# Mutational analysis of a nanobody designed against SpoVG

The starting design was a nanobody (VHH) with no reliably predicted position on its target, the septation protein SpoVG from Ruminococcus gnavus. Every structure and binding outcome described here was computed rather than measured.

Target sequence: MNQEIRKEIIKDLELPEIVVQSMSLFPVQPKKTVSIVGIATVEVCGLTIKGVTVKQGQDGLFCNLPQYYSEKDGYRDVVRPTSKRIREAISEAVLQEYKVQKNRRWKT

Starting nanobody: EVKLVESGGGLVQPGGSLRLSCAASGSIVFFVYMGWYRQTPGKQRDLVADIDFEGSTGYGDSVKGRFTISRDNTKNTVYLQMNSLKPEDTAVYYCYGFDIEGVAYWGQGTQVTVSS

In silico complex, binder last:
Amino acid sequence: MNQEIRKEIIKDLELPEIVVQSMSLFPVQPKKTVSIVGIATVEVCGLTIKGVTVKQGQDGLFCNLPQYYSEKDGYRDVVRPTSKRIREAISEAVLQEYKVQKNRRWKT
Amino acid sequence: EVKLVESGGGLVQPGGSLRLSCAASGSIVFFVYMGWYRQTPGKQRDLVADIDFEGSTGYGDSVKGRFTISRDNTKNTVYLQMNSLKPEDTAVYYCYGFDIEGVAYWGQGTQVTVSS
């Protein structure tokens, strides 16, 4: 297989398939400047990313990828996308799923 | 299986203080979000306070300034310091938490009674 052909195939797949495997909506919360309103598990490139949070800020919803906490080191990134396009694709998928599930809950 | 266990409830006079604790039993679970709600007979659930793993806190209007939530992330324990208690604070207080997978855990509740 020619290496240039392999590189072109990889380039055509630059956005991997992103599947929101699960979404949990948090209870209605006391007022805060920023609230975690949901948490999701996302599948990307055959890997499962747990702990993807949906947050409500002053300017709307946004999505954070997981960090872990240790008393020694504080917060540390667990997952870091290699490009802005991938980060935005994950965020869009998660936020869309949150909006869908939030709307279903309120209509019933 | 993992359950949340509340402690520290009881009977107290108006103006008194109580400190509630909530800890996981069984396996160690890291909670990304924990909180307290309370249930009074005949009323809807009242979301009292919450705290995330970054230490950001929120309080219901009826308890703000009187109650303080805190957590020890290394022990997955959440505390609720309740000061200046009023008869209106009488309720069953429930702890809850969500783990990194979004699984919810609920406590069985602890009774707080504020009566002279």
């Amino acid at each position: 297989m020619n290496q240039e052909i392999r590189k072109e195939i990889i380039k055509d797949l630059e956005l991997p398939e992103i599947v929101v495997q699960s979404m949990s909506l948090f209870p209605v919360q006391p007022k805060k400047t920023v609230s975690i309103v949901g948490i999701a598990t996302v599948e990307v490139c055959g890997l499962t990313i747990k702990g993807v949070t949906v947050k409500q800020g002053q300017d709307g919803l946004f999505c954070n990828l997981p960090q872990y906490y240790s008393e020694k080191d504080g917060y540390r990134d667990v997952v870091r996308p290699t490009s802005k396009r991938i980060r935005e694709a994950i965020s869009e998928a998660v936020l869309q799923e949150y909006k869908v599930q939030k709307n279903r809950r309120w209509k019933t | 299986e993992v359950k949340l266990v509340e402690s520290g409830g009881g009977l107290v006079q108006p103006g008194g203080s109580l400190r509630l604790s909530c800890a996981a039993s069984g396996s160690i679970v890291f909670f990304v979000y924990m909180g307290w709600y309370r249930q009074t007979p005949g009323k809807q659930r009242d979301l009292v306070a919450d705290i995330d793993f970054e230490g950001s806190t929120g309080y219901g209007d009826s308890v703000k300034g009187r109650f303080t939530i805190s957590r020890d992330n290394t022990k997955n324990t959440v505390y609720l310091q309740m000061n200046s208690l009023k008869p209106e604070d009488t309720a069953v207080y429930y702890c809850y938490g969500f783990d990194i997978e979004g699984v919810a855990y609920w406590g069985q509740g602890t009774q707080v009674t504020v009566s002279s």

Residues are numbered sequentially along each chain, not by an antibody convention. Each variant was built on, and compared with, the best design so far, called the current lead.

## 1. Aspartate 50 to asparagine

Mutating aspartate 50 to asparagine in CDR2 was predicted to strengthen binding. The nanobody now took a defined position, with Asn50 grazing target Pro27, Val28, Gln29 and Lys31. Such light contacts explained little, although a neutral amide may be easier than a carboxylate to shield from water beside this loop. The variant became the current lead.

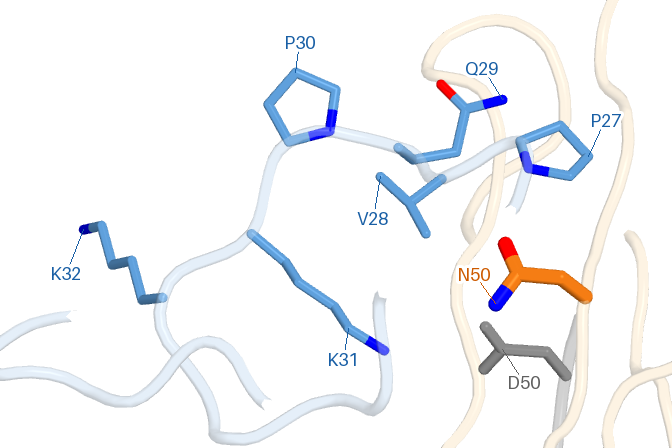
Aspartate 50 to asparagine beside target Pro27 through Lys32, with the old side chain in gray, the new one in orange and target residues in blue. Throughout, dashed lines are the polar contacts of just the one model drawn; a bond that most other predictions lack is treated as absent in the text.

## 2. Glutamate 54 to tryptophan, glycine 102 to phenylalanine

The modelled interaction got much weaker on changing glutamate 54 to tryptophan in CDR2 and glycine 102 to phenylalanine in CDR3. Glu54 had formed a salt bridge with target Lys55, and the Gly102 backbone had hydrogen-bonded to target Ser24. The variant could not be placed reliably and was dropped. Lost charge pairing, added bulk or both may have been responsible.

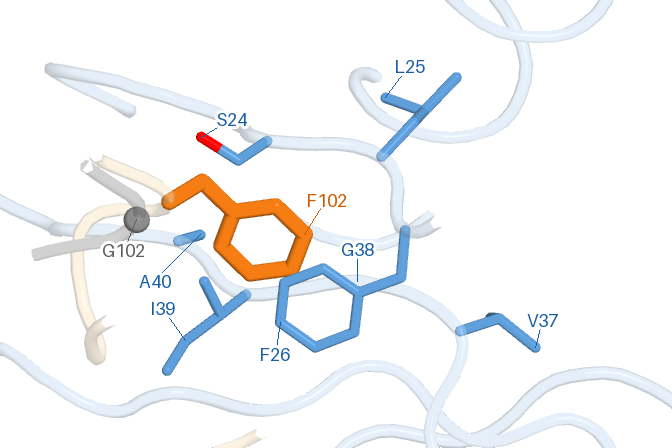
Glycine 102 to phenylalanine, overlaid on the earlier design's pose near target Ser24, Phe26 and Ile39.

## 3. Aspartate 52 to methionine

Changing aspartate 52 to methionine in CDR2 was computed to be highly unfavorable. Asp52 had rested against target Ile36, but with Met52 no dependable arrangement emerged. Despite that hydrophobic neighbor, the position seemed to need a short or charged side chain, and Asp52 was kept.

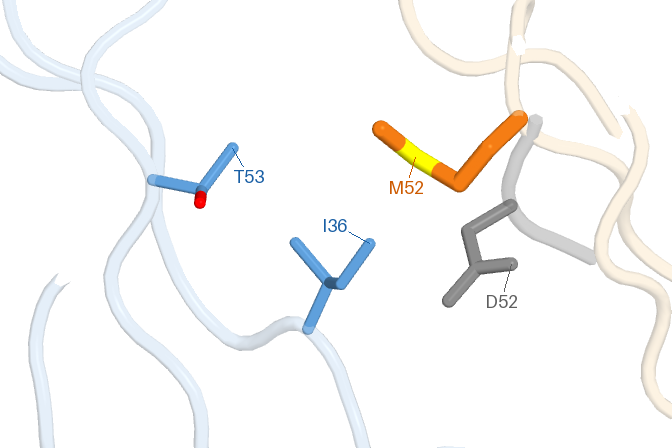
Aspartate 52 to methionine, with target Ile36 and Thr53.

## 4. Tyrosine 33 to glutamine, tyrosine 96 to phenylalanine

Together, tyrosine 33 to glutamine in CDR1 and tyrosine 96 to phenylalanine in CDR3 were predicted to weaken binding. Tyr33 had lain against target Phe26, Pro27 and Val28 and hydrogen-bonded to the Pro27 backbone. Gln33 kept the Phe26 and Val28 contacts but bonded to the target's Ile36 backbone instead, while Phe96 gave up Tyr96's contact with Pro27.

New packing of binder Val32, Tyr37 and Leu47 against target Ile36, Pro27 and Val28, respectively, apparently did not make up for the lost aromatic contacts. Neither mutation was retained.

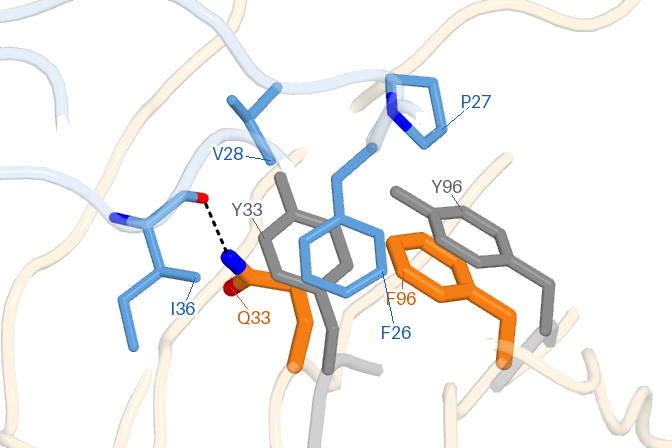
Tyrosine 33 to glutamine and tyrosine 96 to phenylalanine, with target Phe26, Pro27, Val28 and Ile36.

## 5. Aspartate 99 to serine

With the mutation of aspartate 99 to serine in CDR3, the modelled interaction got stronger. Asp99 had skimmed target Ile39, whereas Ser99 skimmed Phe26, and the nanobody shifted. Binder Tyr33 and Leu47 left target Pro27. Tyr33 now met target Gln29 and moved its hydrogen bond to the backbone of Ile36, a residue that binder Val32 also contacted. Removing a charge near hydrophobic side chains may have allowed this reseating. Ser99 was carried forward.

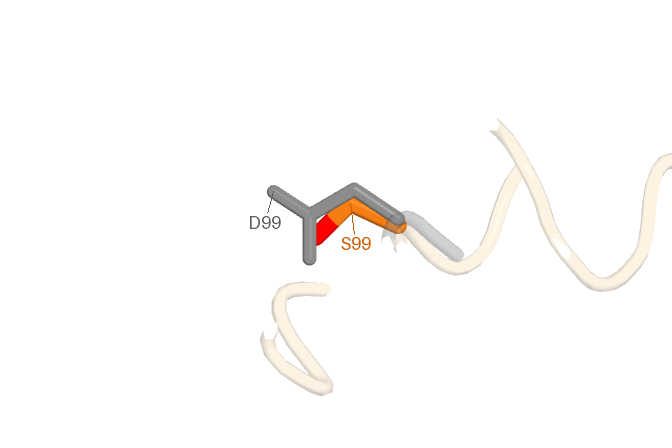
Aspartate 99 to serine, with the old binder overlaid on the new pose and no target residue near enough to draw.

## 6. Glycine 55 to arginine, tyrosine 59 to histidine

Two CDR2 mutations, glycine 55 to arginine and tyrosine 59 to histidine, were computed to be favorable as a pair. Position 55 had no consistent target contact before or after, and His59, like Tyr59, only brushed target Lys31. Binder Asn50 gained packing against target Lys32, but contacts at the mutated sites did not explain the improvement. Both mutations entered the current lead.

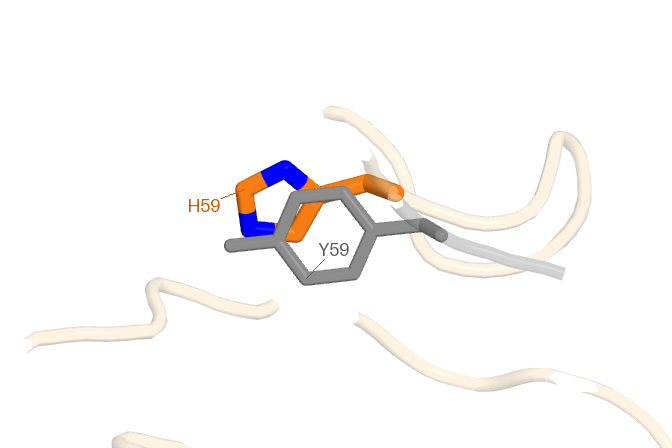
Tyrosine 59 to histidine, with no target residue close enough to be shown.

## 7. Tyrosine 33 to phenylalanine, serine 56 to phenylalanine

Combining tyrosine 33 to phenylalanine in CDR1 with serine 56 to phenylalanine in CDR2 was predicted to weaken binding greatly. Tyr33 had sat among target Phe26, Gln29, Lys32 and Ile36, bonding to the Ile36 backbone, and the Ser56 backbone had bonded to target Lys32. The variant lacked a credible binding position, perhaps through loss of the tyrosine hydroxyl or crowding at position 56, and was set aside.

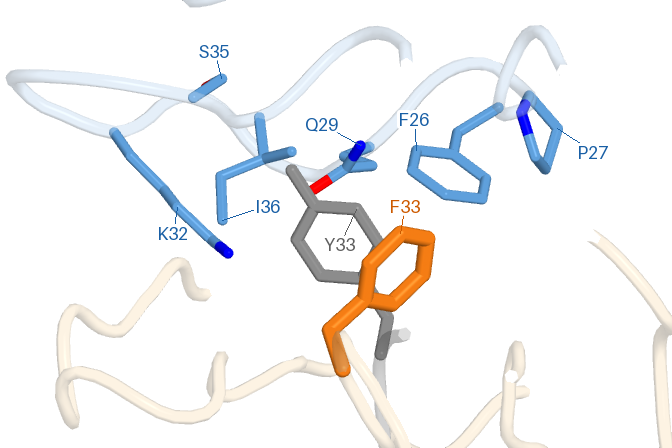
Tyrosine 33 to phenylalanine, among target Phe26, Gln29, Lys32 and Ile36.

## 8. Asparagine 50 to glutamate, serine 99 to methionine

A far weaker modelled interaction followed the mutation of asparagine 50 to glutamate in CDR2 and serine 99 to methionine in CDR3. Asn50 had hydrogen-bonded to the target's Pro30 backbone and contacted Lys32, whereas Glu50 lay against Gln29. Met99, like serine, hardly reached target Phe26.

Binder Leu47 lost its contact with target Pro30 and binder Tyr96 its hydrogen bond to Gln29, although Arg55 gained packing with target Tyr69. A longer, charged residue at 50 plausibly disturbed the fit to the loop, but its effect was not isolated. The current lead stood.

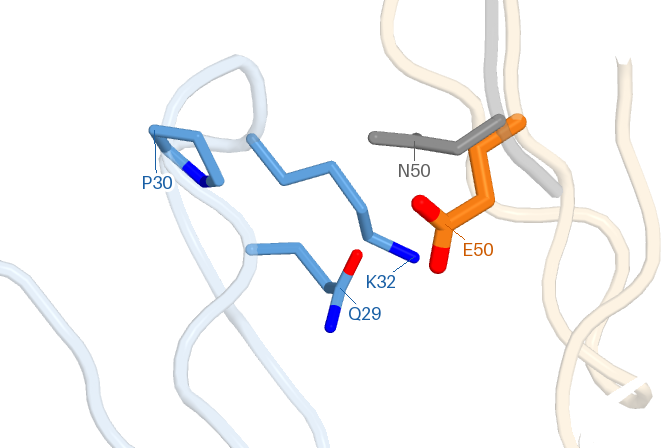
Asparagine 50 to glutamate, with target Gln29, Pro30 and Lys32.

## 9. Glycine 58 to serine, phenylalanine 98 to leucine

Glycine 58 to serine in CDR2, paired with phenylalanine 98 to leucine in CDR3, was predicted to strengthen binding. Gly58 had only grazed target Lys31 and Lys32, while Ser58 nestled against both and hydrogen-bonded to the Pro30 backbone. Leu98 met target Phe26, where Phe98 had met Pro27.

Binder Asn50 released Pro30 and Lys32 to bond with target Gln29, and binder Tyr33 left Phe26. The new side chains thus appeared to take over contacts from other binder residues, and either could have supplied the gain. Both were carried forward.

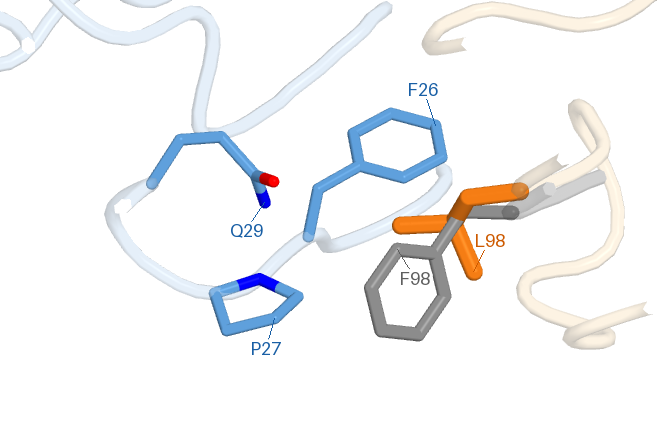
Phenylalanine 98 to leucine, with target Phe26, Pro27 and Gln29.

## 10. Asparagine 50 to aspartate, serine 58 to asparagine

Reverting asparagine 50 to aspartate while changing serine 58 to asparagine, both in CDR2, was computed to be strongly unfavorable. The old side chains had hydrogen-bonded to target Gln29 and the Pro30 backbone, respectively, and without them the nanobody had no well-defined position. This fitted the earlier poor results with an acid at 50, though the larger residue at 58 may also have mattered. The pair was discarded.

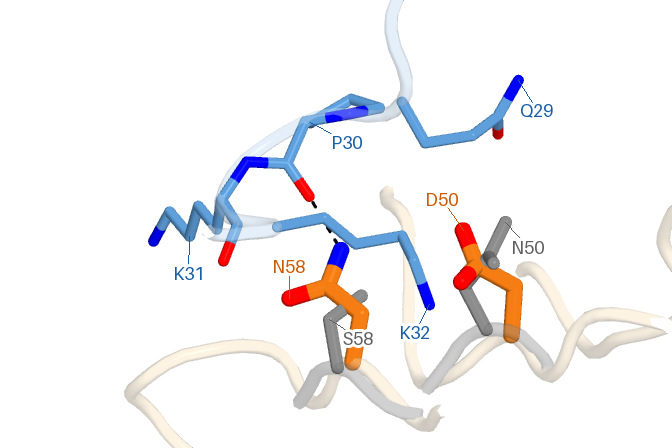
Serine 58 to asparagine and asparagine 50 to aspartate, beside target Gln29 through Lys32.

## 11. Glutamate 54 to aspartate, serine 99 to histidine

The modelled interaction became much weaker with glutamate 54 to aspartate in CDR2 and serine 99 to histidine in CDR3. Asp54 preserved the salt bridge to target Lys55 and the bond from its own backbone to target Tyr75, and His99 remained at the fringe of target Phe26. Binder Val32 and Arg55 even gained packing with target Ile36 and Tyr69, respectively. The contacts did not account for the decline, and neither mutation was kept.

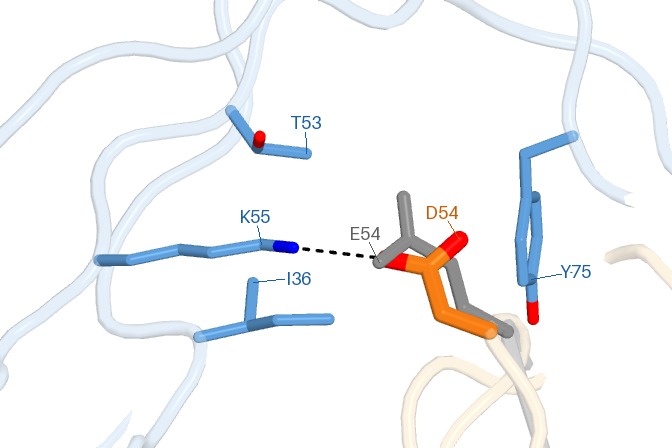
Glutamate 54 to aspartate, with target Ile36, Thr53, Lys55 and Tyr75.

## 12. Serine 99 to alanine, isoleucine 100 to phenylalanine

In CDR3, serine 99 to alanine plus isoleucine 100 to phenylalanine was predicted to weaken binding. Ala99 still brushed target Phe26. Phe100, like Ile100, lay against target Ile39 and bonded through its backbone to target Ser24. These unchanged contacts offered no explanation, and the current lead was retained.

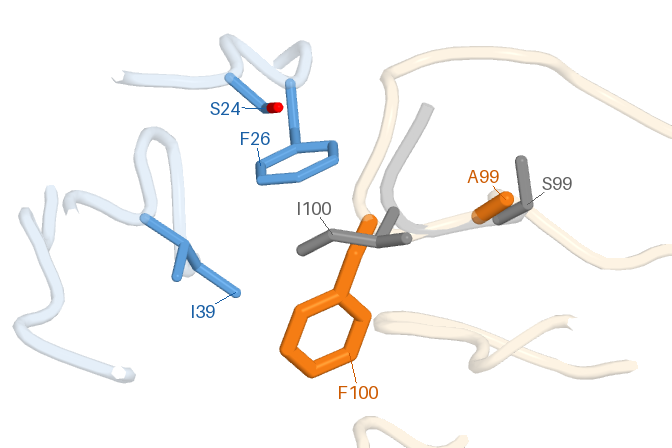
Isoleucine 100 to phenylalanine and serine 99 to alanine, with target Ser24, Phe26 and Ile39.

## 13. Serine 58 to aspartate

On its own, serine 58 to aspartate in CDR2 was computed to be very unfavorable. Asp58 stayed against target Lys31 and Lys32 and added a salt bridge with Lys32, but lost the hydrogen bond to the Pro30 backbone. A serine hydroxyl can donate a hydrogen to a proline carbonyl and a carboxylate cannot, which suggested that this fit was worth more than the new charge pair. Ser58 stayed.

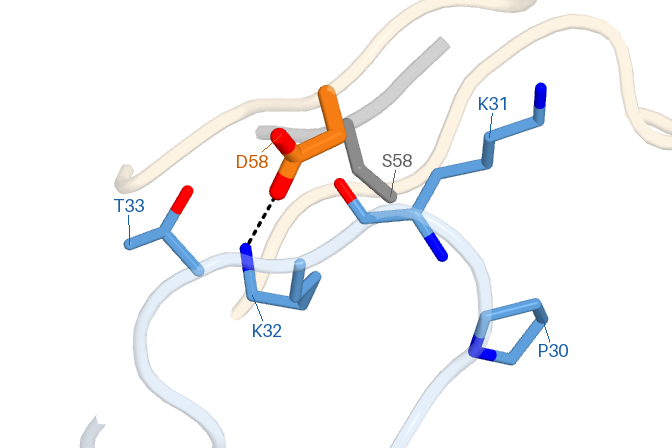
Serine 58 to aspartate, with target Pro30, Lys31, Lys32 and Thr33.

## 14. Valine 32 to leucine, serine 58 to threonine

Predicted binding weakened sharply on mutating valine 32 to leucine in CDR1 and serine 58 to threonine in CDR2. Binder Val32 had rested on target Phe26 and Ile39, and Ser58 had fitted against the target loop from Pro30 to Lys32. Each mutation added just one carbon, yet no reliable complex was predicted, suggesting that at least one site had little spare room. The variant was not pursued.

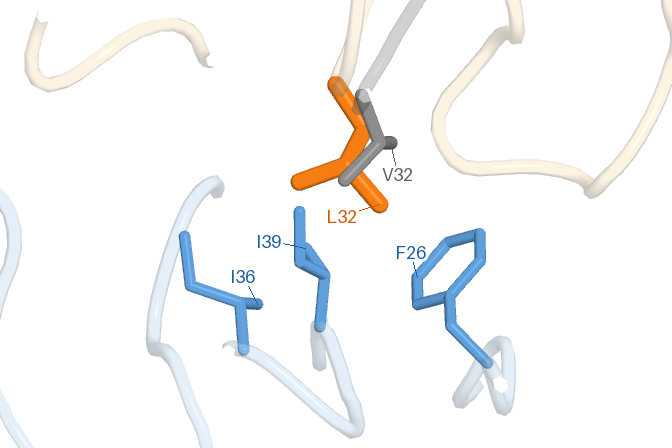
Valine 32 to leucine, with target Phe26, Ile36 and Ile39.

## 15. Aspartate 52 to isoleucine

The CDR2 mutation of aspartate 52 to isoleucine was predicted to weaken binding severely. In the current lead, Asp52 formed a salt bridge with target Lys32 as well as touching Ile36. Isoleucine, like methionine before it, left the nanobody's placement uncertain. Both results implied that hydrophobic bulk could not replace the small carboxylate, which was retained.

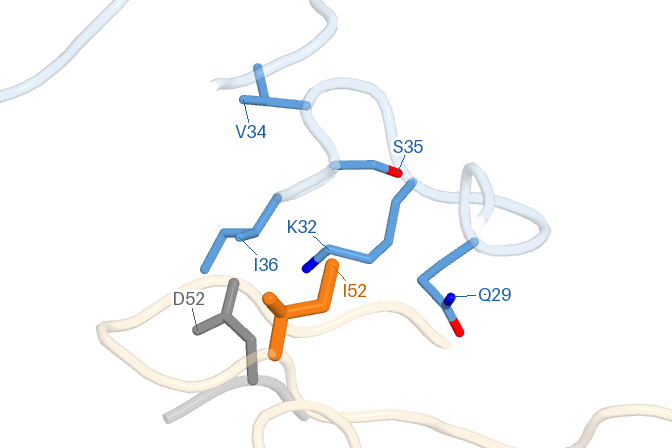
Aspartate 52 to isoleucine, overlaid on the earlier design's pose near target Gln29, Lys32 and Ile36.

## 16. Tyrosine 96 to tryptophan

Changing tyrosine 96 to tryptophan in CDR3 left the modelled interaction essentially unchanged. Either ring made only glancing contact with target Gln29, and new packing between binder Arg55 and target Tyr69 brought no evident benefit. Position 96 appeared peripheral enough in this arrangement to accept a larger ring. The current lead kept Tyr96.

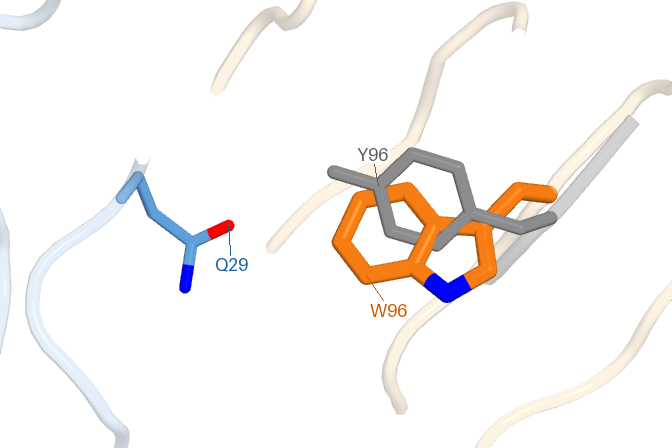
Tyrosine 96 to tryptophan, with target Gln29.

## 17. Tyrosine 33 to tryptophan, phenylalanine 53 to tyrosine

Tyrosine 33 to tryptophan in CDR1 and phenylalanine 53 to tyrosine in CDR2 were jointly computed to be highly unfavorable. Tyr33 had contacted target Gln29, Lys32 and Ile36 and bonded to the Ile36 backbone, while Phe53 had covered target Ile36, Ile39 and Thr53. The variant found no convincing position and was dropped. Tryptophan may have been unable to reproduce the hydrogen bond, or a hydroxyl at 53 may have suited the largely nonpolar patch poorly.

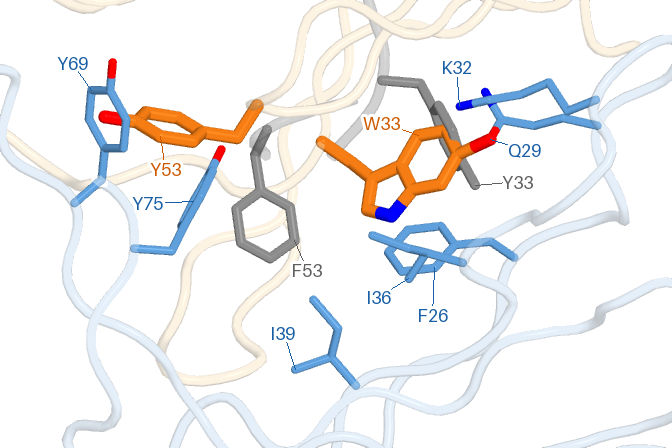
Tyrosine 33 to tryptophan and phenylalanine 53 to tyrosine, with target residues including Gln29, Lys32, Ile36 and Ile39.

## 18. Tyrosine 33 to isoleucine, leucine 98 to isoleucine

Mutating tyrosine 33 to isoleucine in CDR1 and leucine 98 to isoleucine in CDR3 made the modelled interaction far weaker. Tyr33 had reached the target's Ile36 backbone and Leu98 had leaned on target Phe26, but the variant could not be positioned with confidence. Isoleucine lacks tyrosine's reach and hydroxyl and branches closer to the backbone than leucine, so either change could have spoiled the fit. Neither was adopted.

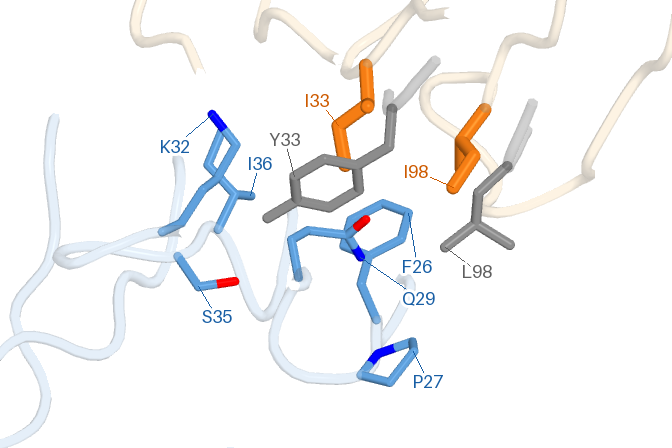
Tyrosine 33 to isoleucine and leucine 98 to isoleucine, with target Phe26, Gln29, Lys32 and Ile36.

## The final design

Variant 9 was the best design overall, with a confidently modelled interface and far stronger predicted binding than the start. It carried the new residues Asn50, Arg55, Ser58, His59, Leu98 and Ser99.

Final nanobody: EVKLVESGGGLVQPGGSLRLSCAASGSIVFFVYMGWYRQTPGKQRDLVANIDFERSTSHGDSVKGRFTISRDNTKNTVYLQMNSLKPEDTAVYYCYGLSIEGVAYWGQGTQVTVSS

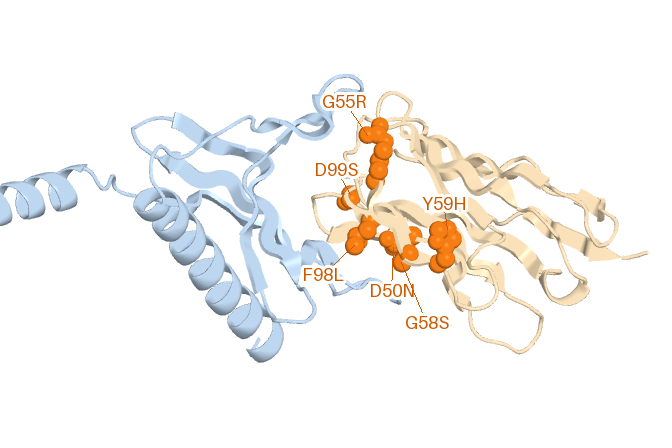
The whole final complex, with the target in pale blue, the binder in pale orange and side chains that differ from the start as orange spheres.

## What the predictions favored against SpoVG

On the target's strands, the predictions favored nonpolar cover for Phe26, Ile36 and Ile39, supplied by binder Val32, Phe53, Leu98 and Ile100. Polar contacts bordered this patch: binder Tyr33 bonded to the target's Ile36 backbone, the Ile100 backbone to target Ser24, and Glu54 to target Lys55 and Tyr75. Every variant replacing Tyr33 lost ground, although each carried a second mutation.

At the target loop from Gln29 to Lys32, the models favored compact polar side chains on the binder: a neutral amide at 50, aspartate at 52 to pair with Lys32, and serine at 58 to bond to the Pro30 backbone. Binder Ser56 also hydrogen-bonded to Lys32. From the framework, Leu47 lay against target Pro30 and Lys31, and Asp61 formed a salt bridge with Lys31.

The predictions argued most directly against hydrophobic residues at binder position 52 and aspartate at 50, 58 or 99. Paired mutations suggested, less firmly, avoiding extra bulk at 32, 56, 58, 99, 100 and 102. Despite the target's lysines, an added acid was not favored where it displaced a well-placed hydrogen-bond donor.